Nanobody variants against a Comamonadaceae DUF3617 protein

The site on this DUF3617 domain-containing protein from Comamonadaceae poses a problem of mixed chemistry. It consists mostly of loops, with hydrophobic side chains among charges of both signs, so a binder has to cover greasy surface while accommodating the polar groups beside it. All structures and binding outcomes here come from computer modelling rather than measurement.

Target sequence: MRKLLFTACLLMAAPLLQAAGESAPANAPPLTGTWSWSLFGGSCTETWQYRSNRTVLSTSGQEVAEKTYEVAKLPDANGFYKLVETVVRQNDKKDCSGALLEGPGEQITRFIQFSPQRDKMLVCEKASLQACFGPVSKME

Starting nanobody sequence: QLQLVESGGGLVQAGGSLRLSCTASGSKYGMGWFRQGPGKEREFVAYINSDGDITYYADSVKGRFTISRDNAKNTLYLQMNSLKSEDTAVYYCAAIRTSTRAIDVWGKGTRVTVSS

Here is the predicted structure of the unmutated complex.
Amino acid sequence: MRKLLFTACLLMAAPLLQAAGESAPANAPPLTGTWSWSLFGGSCTETWQYRSNRTVLSTSGQEVAEKTYEVAKLPDANGFYKLVETVVRQNDKKDCSGALLEGPGEQITRFIQFSPQRDKMLVCEKASLQACFGPVSKME
Amino acid sequence: QLQLVESGGGLVQAGGSLRLSCTASGSKYGMGWFRQGPGKEREFVAYINSDGDITYYADSVKGRFTISRDNAKNTLYLQMNSLKSEDTAVYYCAAIRTSTRAIDVWGKGTRVTVSS
Repeated sequence: MRKLLFTACLLMAAPLLQAAGESAPANAPPLTGTWSWSLFGGSCTETWQYRSNRTVLSTSGQEVAEKTYEVAKLPDANGFYKLVETVVRQNDKKDCSGALLEGPGEQITRFIQFSPQRDKMLVCEKASLQACFGPVSKME
Repeated sequence: QLQLVESGGGLVQAGGSLRLSCTASGSKYGMGWFRQGPGKEREFVAYINSDGDITYYADSVKGRFTISRDNAKNTLYLQMNSLKSEDTAVYYCAAIRTSTRAIDVWGKGTRVTVSS
């Protein structure tokens, strides 16, 4: 039955079970920065540059899009942060999957988990591990 | 509701050819072929987007396999030429949700056996 991602990615994102105090994570998820992953056997690459001003520049194949984003400050019980992106503008080129964005105002909802080292994330359609891609790696 | 049904598998000698089909009712998805050989993990074979104008192939099949689709018939094809024993596997078609790149639906699989 199973989901097979293009990348066989067993990201064991451990829940944050650490006691509050010396090792507690920051208030915001560590999303800011540039993230990248490849799909279809390495044939196409996607990147996301999340900025501190709540904008993200995304590229996927020939597609380039500028979006705004909102991300939950705290994860849910299973360690997922809800992320909502809203398209502001795009170059009307096809993404890695050969699809076009619908246009400005389109919203894309994702649920993300971070690796313990915060340098990888798993990106999911729902707050569960059943429809996910990744790991998406931080470039910086 | 999307359903995927593969057909066209069988026994073929090395160097031979085989064409797989996958019927996908009402699909607007990107579509892929994957395979799982004996004792191996399922691996990517080929992808085609909904319009049919973008394709990708695993290195192991480039130049030998061709993915195509007929959207009027809601049918996905995999033409496999110059077959090798290492192509022996169960072949699955899959519908890929473009927004998340996740596989939404798998087919049941069709067996291909390449004998020497």

Residues are numbered sequentially along each chain, not by an antibody scheme. Every mutation is in the nanobody, and each variant is made from and compared with the baseline, the best design so far.

1. What happens when Y47W and T100N are made together? Result: The variant is predicted to bind far worse. In the baseline, binder Y47 rests against target F40 and S97 and hydrogen-bonds to the S97 backbone, while binder T100 touches target E125. Tryptophan is bulkier and lacks tyrosine's hydroxyl, which may spoil that fit, but the variant cannot be placed reliably and neither mutation is isolated.

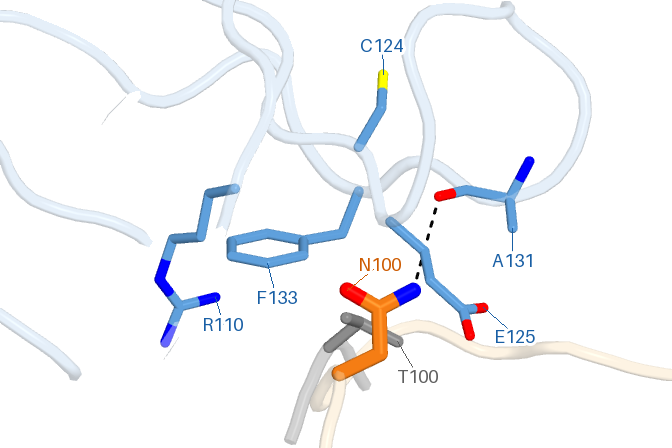
T100N is shown with the old side chain in gray, the new one in orange, and target residues including R110, E125 and F133 in blue. Dashes in these pictures mark polar contacts in a single prediction; the text counts only contacts that most of the models share.

2. How does the combination Y47R, D51E and R101K fare? Result: Predicted binding is far worse. Besides removing the ring at binder position 47, it alters two charged contacts: binder D51 pairs with target K94, and binder R101 bridges to target E46 and D95 while lying against W37, L39 and F133. Both charges survive with a different reach, but the modelled arrangement is too uncertain to show which change matters.

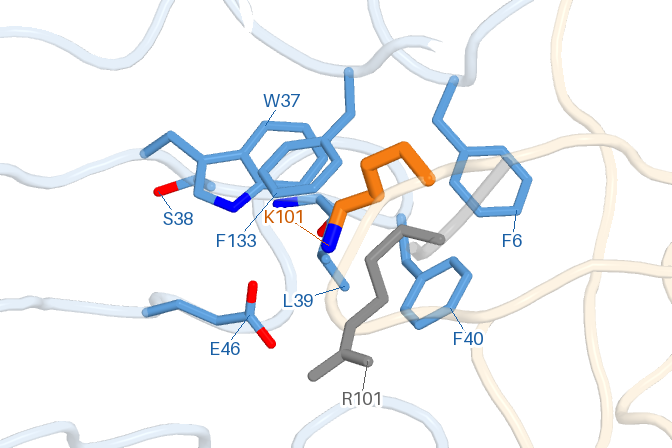
R101K is shown near target W37, L39, E46 and F133, with the variant laid onto the earlier design's pose.

3. What does I54R do alone? Result: It is predicted to bind far worse. Binder I54 lies against target K94, the lysine that binder D51 and D53 hold through salt bridges. An arginine here plausibly repels that lysine or competes for the aspartates, though there is no dependable structure to confirm it.

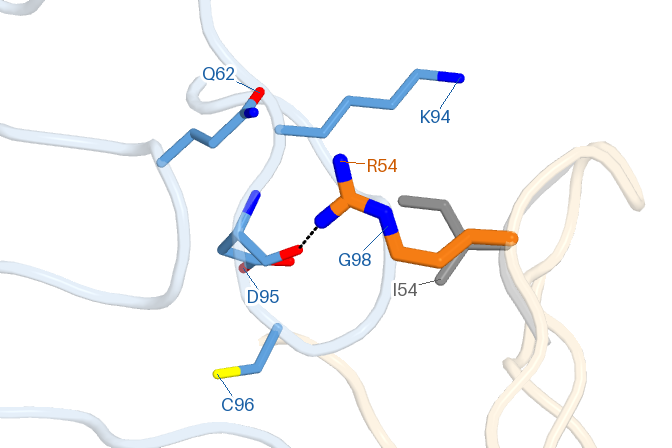
I54R is shown with target Q62, K94, D95 and G98.

4. How do Y56F and T98V, each removing a hydroxyl, affect binding? Result: The pair is predicted to bind worse. Binder Y56 covers target F40, S43, C44 and C96 and hydrogen-bonds to the C96 backbone, while binder T98 touches target S97 and A99. Phenylalanine cannot make that bond, a possible cost, but the variant's placement is uncertain and valine may contribute.

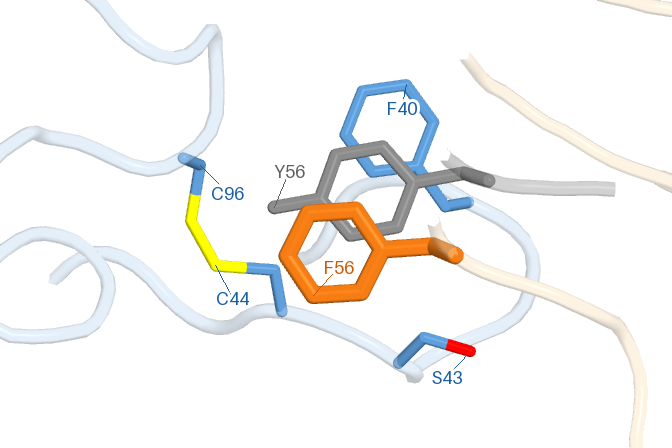
Y56F is shown with target F40, S43, C44 and C96.

5. What follows from D51W with Y56M? Result: Far worse binding is predicted. Tryptophan cannot form the aspartate's salt bridge to target K94, and methionine has neither the ring that meets target F40 nor the hydroxyl that reaches target C96. Either loss could matter, and no clear binding arrangement emerges.

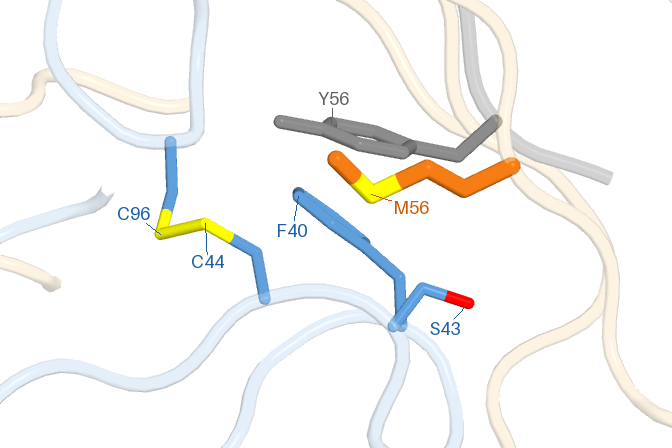
Y56M appears beside target F40, S43, C44 and C96.

6. What is the effect of S99R with A102I? Result: This variant is predicted to bind far better and becomes the baseline. Binder S99 offers only a backbone hydrogen bond to target R110. Arginine instead forms salt bridges with target E63 and D95, lies along D95, A99 and L101, and makes hydrogen bonds with S97 and A99. Binder I102 keeps alanine's contact with target A131 and adds E125. Together these gains appear to outweigh a few losses, including the bridge from binder R101 to target D95.

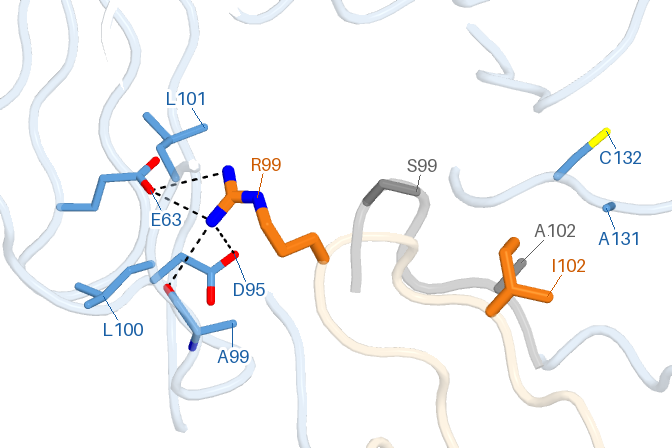
S99R and A102I are shown with target E63, D95, A99, L101 and A131.

7. How does the new baseline respond to I102P and D104Y? Result: It is predicted to bind about as well, and the mutations are not kept. Proline gives up isoleucine's contacts and only grazes target F133, while tyrosine, replacing an aspartate with no steady partner, just brushes target F40. The binder shifts, and its R99 trades target E63 and D95 for target E102, which may partly compensate.

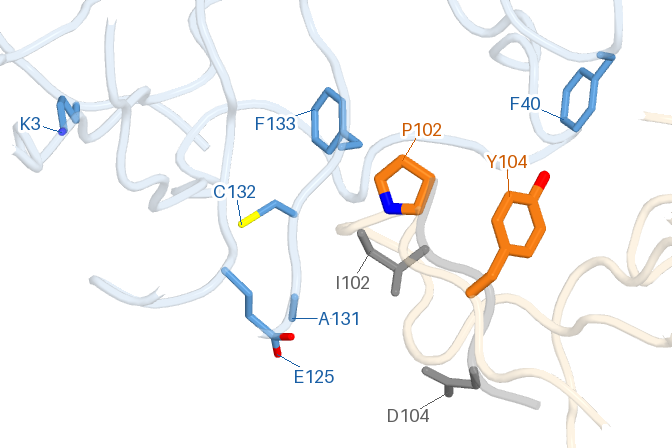
I102P and D104Y are shown with target F40, E125, A131 and F133.

8. What comes of D53R, R99D and R101K? Result: The variant is predicted to bind far worse. Binder position 53 loses its salt bridge to target K94, and position 99 loses those to target E63 and D95. Binder K101 pairs with target E46 and D95 but no longer reaches W37 or F133. The charge reversals are likely culprits, since each now matches the sign of its former partners.

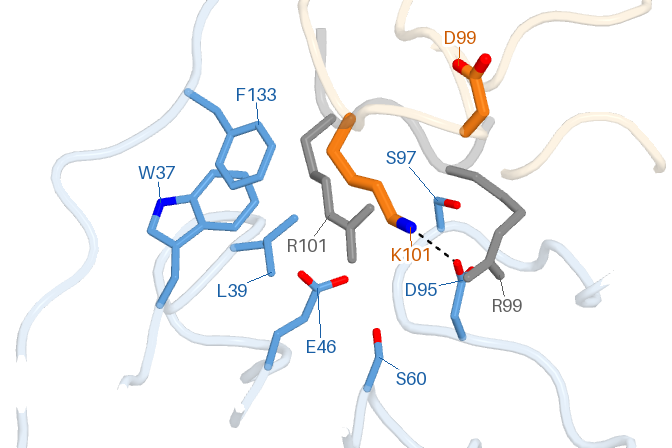
R101K and R99D are shown with target W37, L39, E46, D95 and S97.

9. Do T98F, R101K and I102W change the prediction? Result: Yes, modelled binding is far worse. Binder F98 still touches target A99, binder K101 keeps the bridge to target E46, and binder W102 spreads onto target C124, C132 and F133. However, binder R99 loses its bridge to target E63, and binder N49 its hydrogen bond to the target G98 backbone. The added bulk may disturb polar contacts elsewhere.

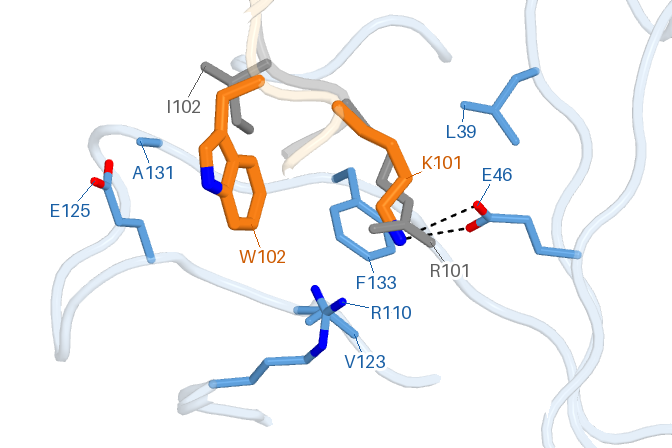
R101K and I102W are shown with target L39, E46, E125, A131 and F133.

10. How does I54S with R101W compare? Result: It is predicted to bind far worse. Tryptophan settles broadly against target W37, L39, F40 and F133, with a hydrogen bond replacing the salt bridge to E46. Serine hardly reaches target K94, and binder D51 loses its bridge to that lysine. Broader packing at one spot seems not to repay the lost charge pairs, though the mutations cannot be judged separately.

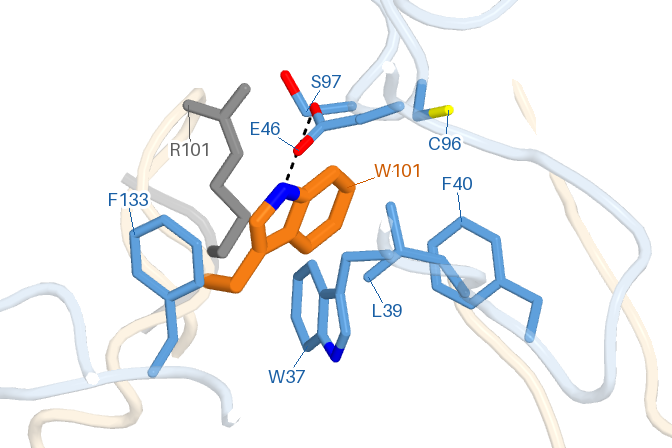
R101W is shown with target W37, L39, F40, E46 and F133.

11. What do Y47E, R97T and I102M do together? Result: The prediction is for far worse binding. Glutamate puts a charge where binder Y47 meets the ring of target F40, threonine cannot make the salt bridge of binder R97 to target E125, and methionine replaces a branched side chain against target A131. Without a trustworthy model of the complex, each remains only a possible cause.

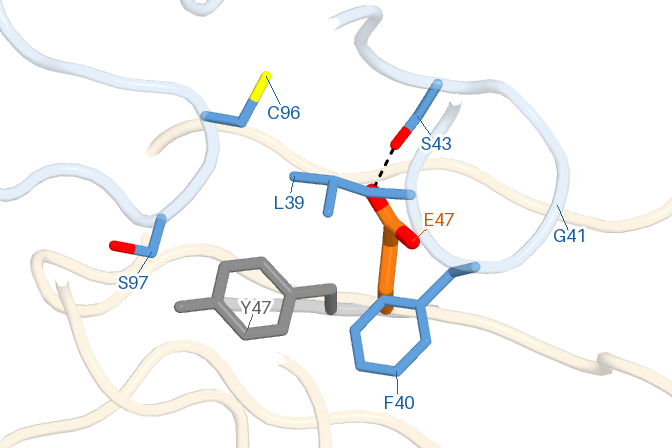
Y47E is shown with target L39, F40, C96 and S97.

12. What does T98H do by itself? Result: The variant is predicted to bind better and becomes the baseline. Threonine touches only target A99, whereas histidine also lies against target S97 and hydrogen-bonds to its backbone. Binder Y56 regains contact with target C96 as well. In this setting, a ring that can both pack and hydrogen-bond seems to suit the target loop.

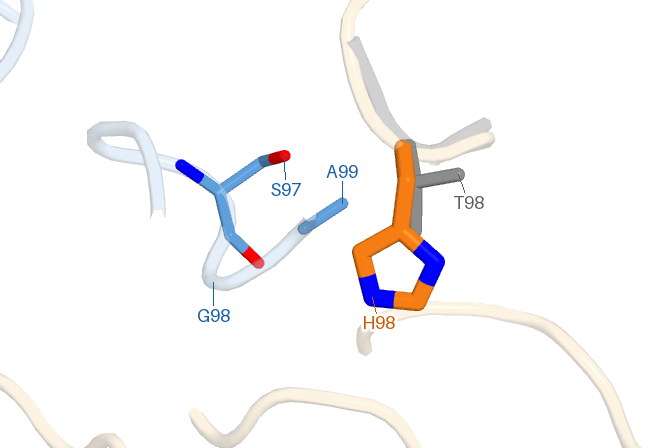
T98H is shown with target S97, G98 and A99.

13. How do N49S, R99A and I103G fare? Result: Predicted binding becomes far worse. Serine loses asparagine's hydrogen bond to the target G98 backbone, and alanine keeps a backbone bond to target S97 but cannot bridge to E63 or D95. Binder position 103 has no steady contact before or after. The binder also shifts, plausibly because the shortened side chains no longer hold it in place.

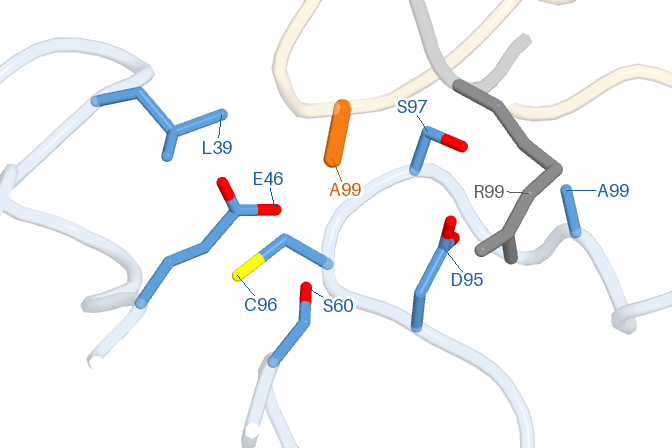
R99A is shown with target D95, C96, S97 and A99.

14. What happens with R99Y alone? Result: It is predicted to bind far worse. Tyrosine hydrogen-bonds to target E102 and, through its backbone, to target R110, but arginine's salt bridges and its packing along the loop disappear. Binder H98 also loses its bond to target S97. This single mutation shows that R99 matters, probably because its long, positive side chain suits target E63 and D95.

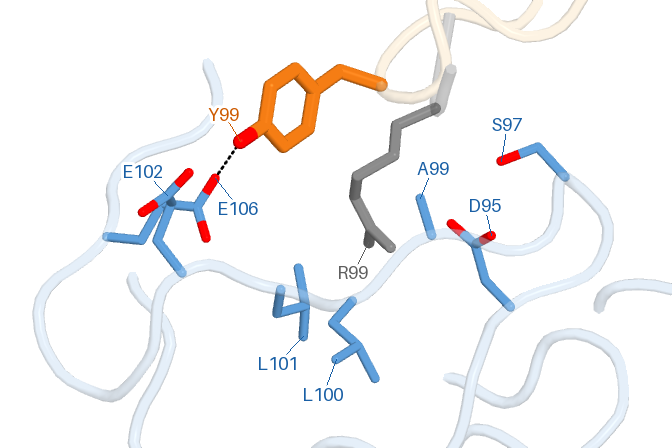
R99Y is shown with target D95, S97, L101 and E102.

15. What is the outcome of I54V, H98P and R101G? Result: Better binding is predicted, and all three enter the baseline. Valine keeps isoleucine's contact with target G98. Proline loses histidine's hydrogen bond, and glycine gives up arginine's packing and its bridge to target E46, while binder I96 and T100 gain contacts with target F40 and F133, respectively. The contacts alone do not explain the gain. Removing a bulky positive group near target R110 may help, as may a change in loop shape.

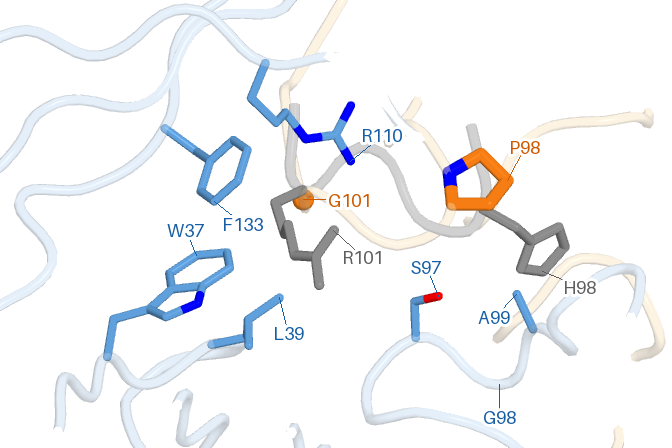
R101G and H98P are shown with target W37, L39, S97, A99 and R110.

16. How does this baseline take Y47F, I96Y and P98H? Result: The variant is predicted to bind far worse. Binder F47 still meets target F40 and S97 but cannot hydrogen-bond to the S97 backbone. Binder Y96 touches target F40 as isoleucine does, and histidine now only skims target S97. Binder R99 also loses its backbone bond to that serine, so a looser hold on the target loop is a reasonable inference.

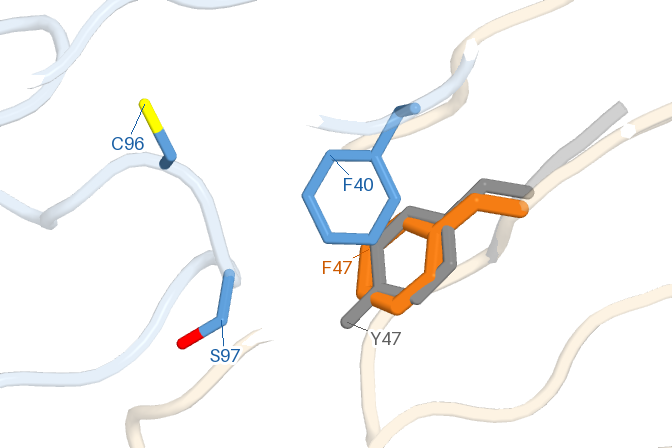
Y47F is shown with target F40, C96 and S97.

17. What follows from N49I with R99I? Result: Computed binding is far worse. Isoleucine's side chain can supply neither the hydrogen bond from binder N49 to target G98 nor the salt bridges from binder R99 to target E63 and D95. Those polar groups are probably left without partners, although the variant's position on the target is unresolved.

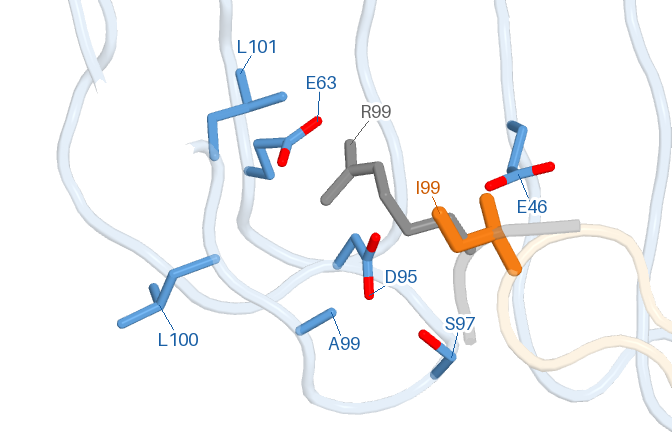
R99I is shown with target E63, D95, S97 and L101.

18. What do V54I, P98T and T100R do? Result: They are predicted to make binding far worse. Binder I54 touches target K94 in place of G98, and binder T98 rests on target A99. Arginine at position 100 loses threonine's packing against target F133 and makes only glancing contacts. It may be too large for that spot, but the two reversions could also contribute.

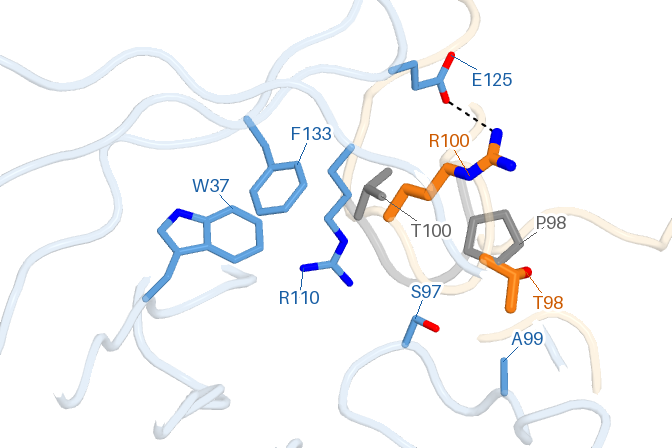
T100R and P98T are shown with target W37, A99, E125 and F133.

The best design overall is variant 15, which is predicted to bind far better than the start and has a confidently modelled interface. Relative to the start, it carries I54V, T98P, S99R, R101G and A102I.

Final sequence: QLQLVESGGGLVQAGGSLRLSCTASGSKYGMGWFRQGPGKEREFVAYINSDGDVTYYADSVKGRFTISRDNAKNTLYLQMNSLKSEDTAVYYCAAIRPRTGIIDVWGKGTRVTVSS

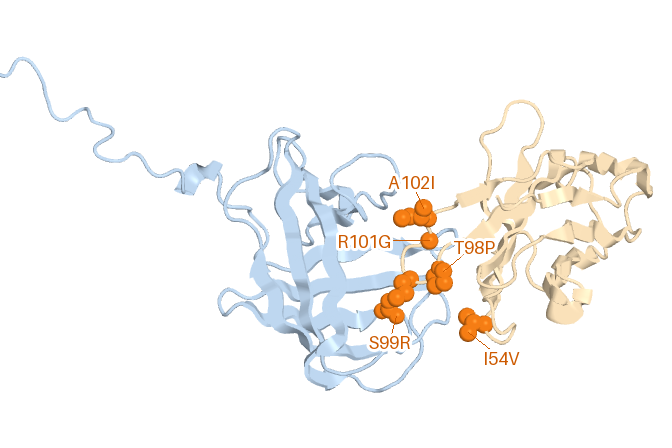
The final complex is shown with the target in pale blue, the binder in pale orange, and the side chains that differ from the start as orange spheres.

The predictions favor a binder that grips the target loop from K94 to L101 with matched charges and hydrogen bonds. The clearest preference is for arginine at binder position 99, facing target E63 and D95. The best design also keeps binder D51 and D53 against target K94, and binder R97 against target E125. Tyrosines at binder positions 47 and 56 join binder F44 around target F40 while bonding to the loop's backbone, which binder N49 also does.

Around this core, the predictions favor modest side chains: valine or isoleucine at binder position 54, isoleucine at 96 against target F40, and threonine at 100 and isoleucine at 102 against target F133. Binder P98 and G101 are supported only as a set with V54. The changes to avoid are arginine at 54, reversed charges at the salt bridges, loss of the tyrosine hydroxyls, and large aromatics that add packing at the expense of polar contacts, though most of these lessons rest on mutations made in combination.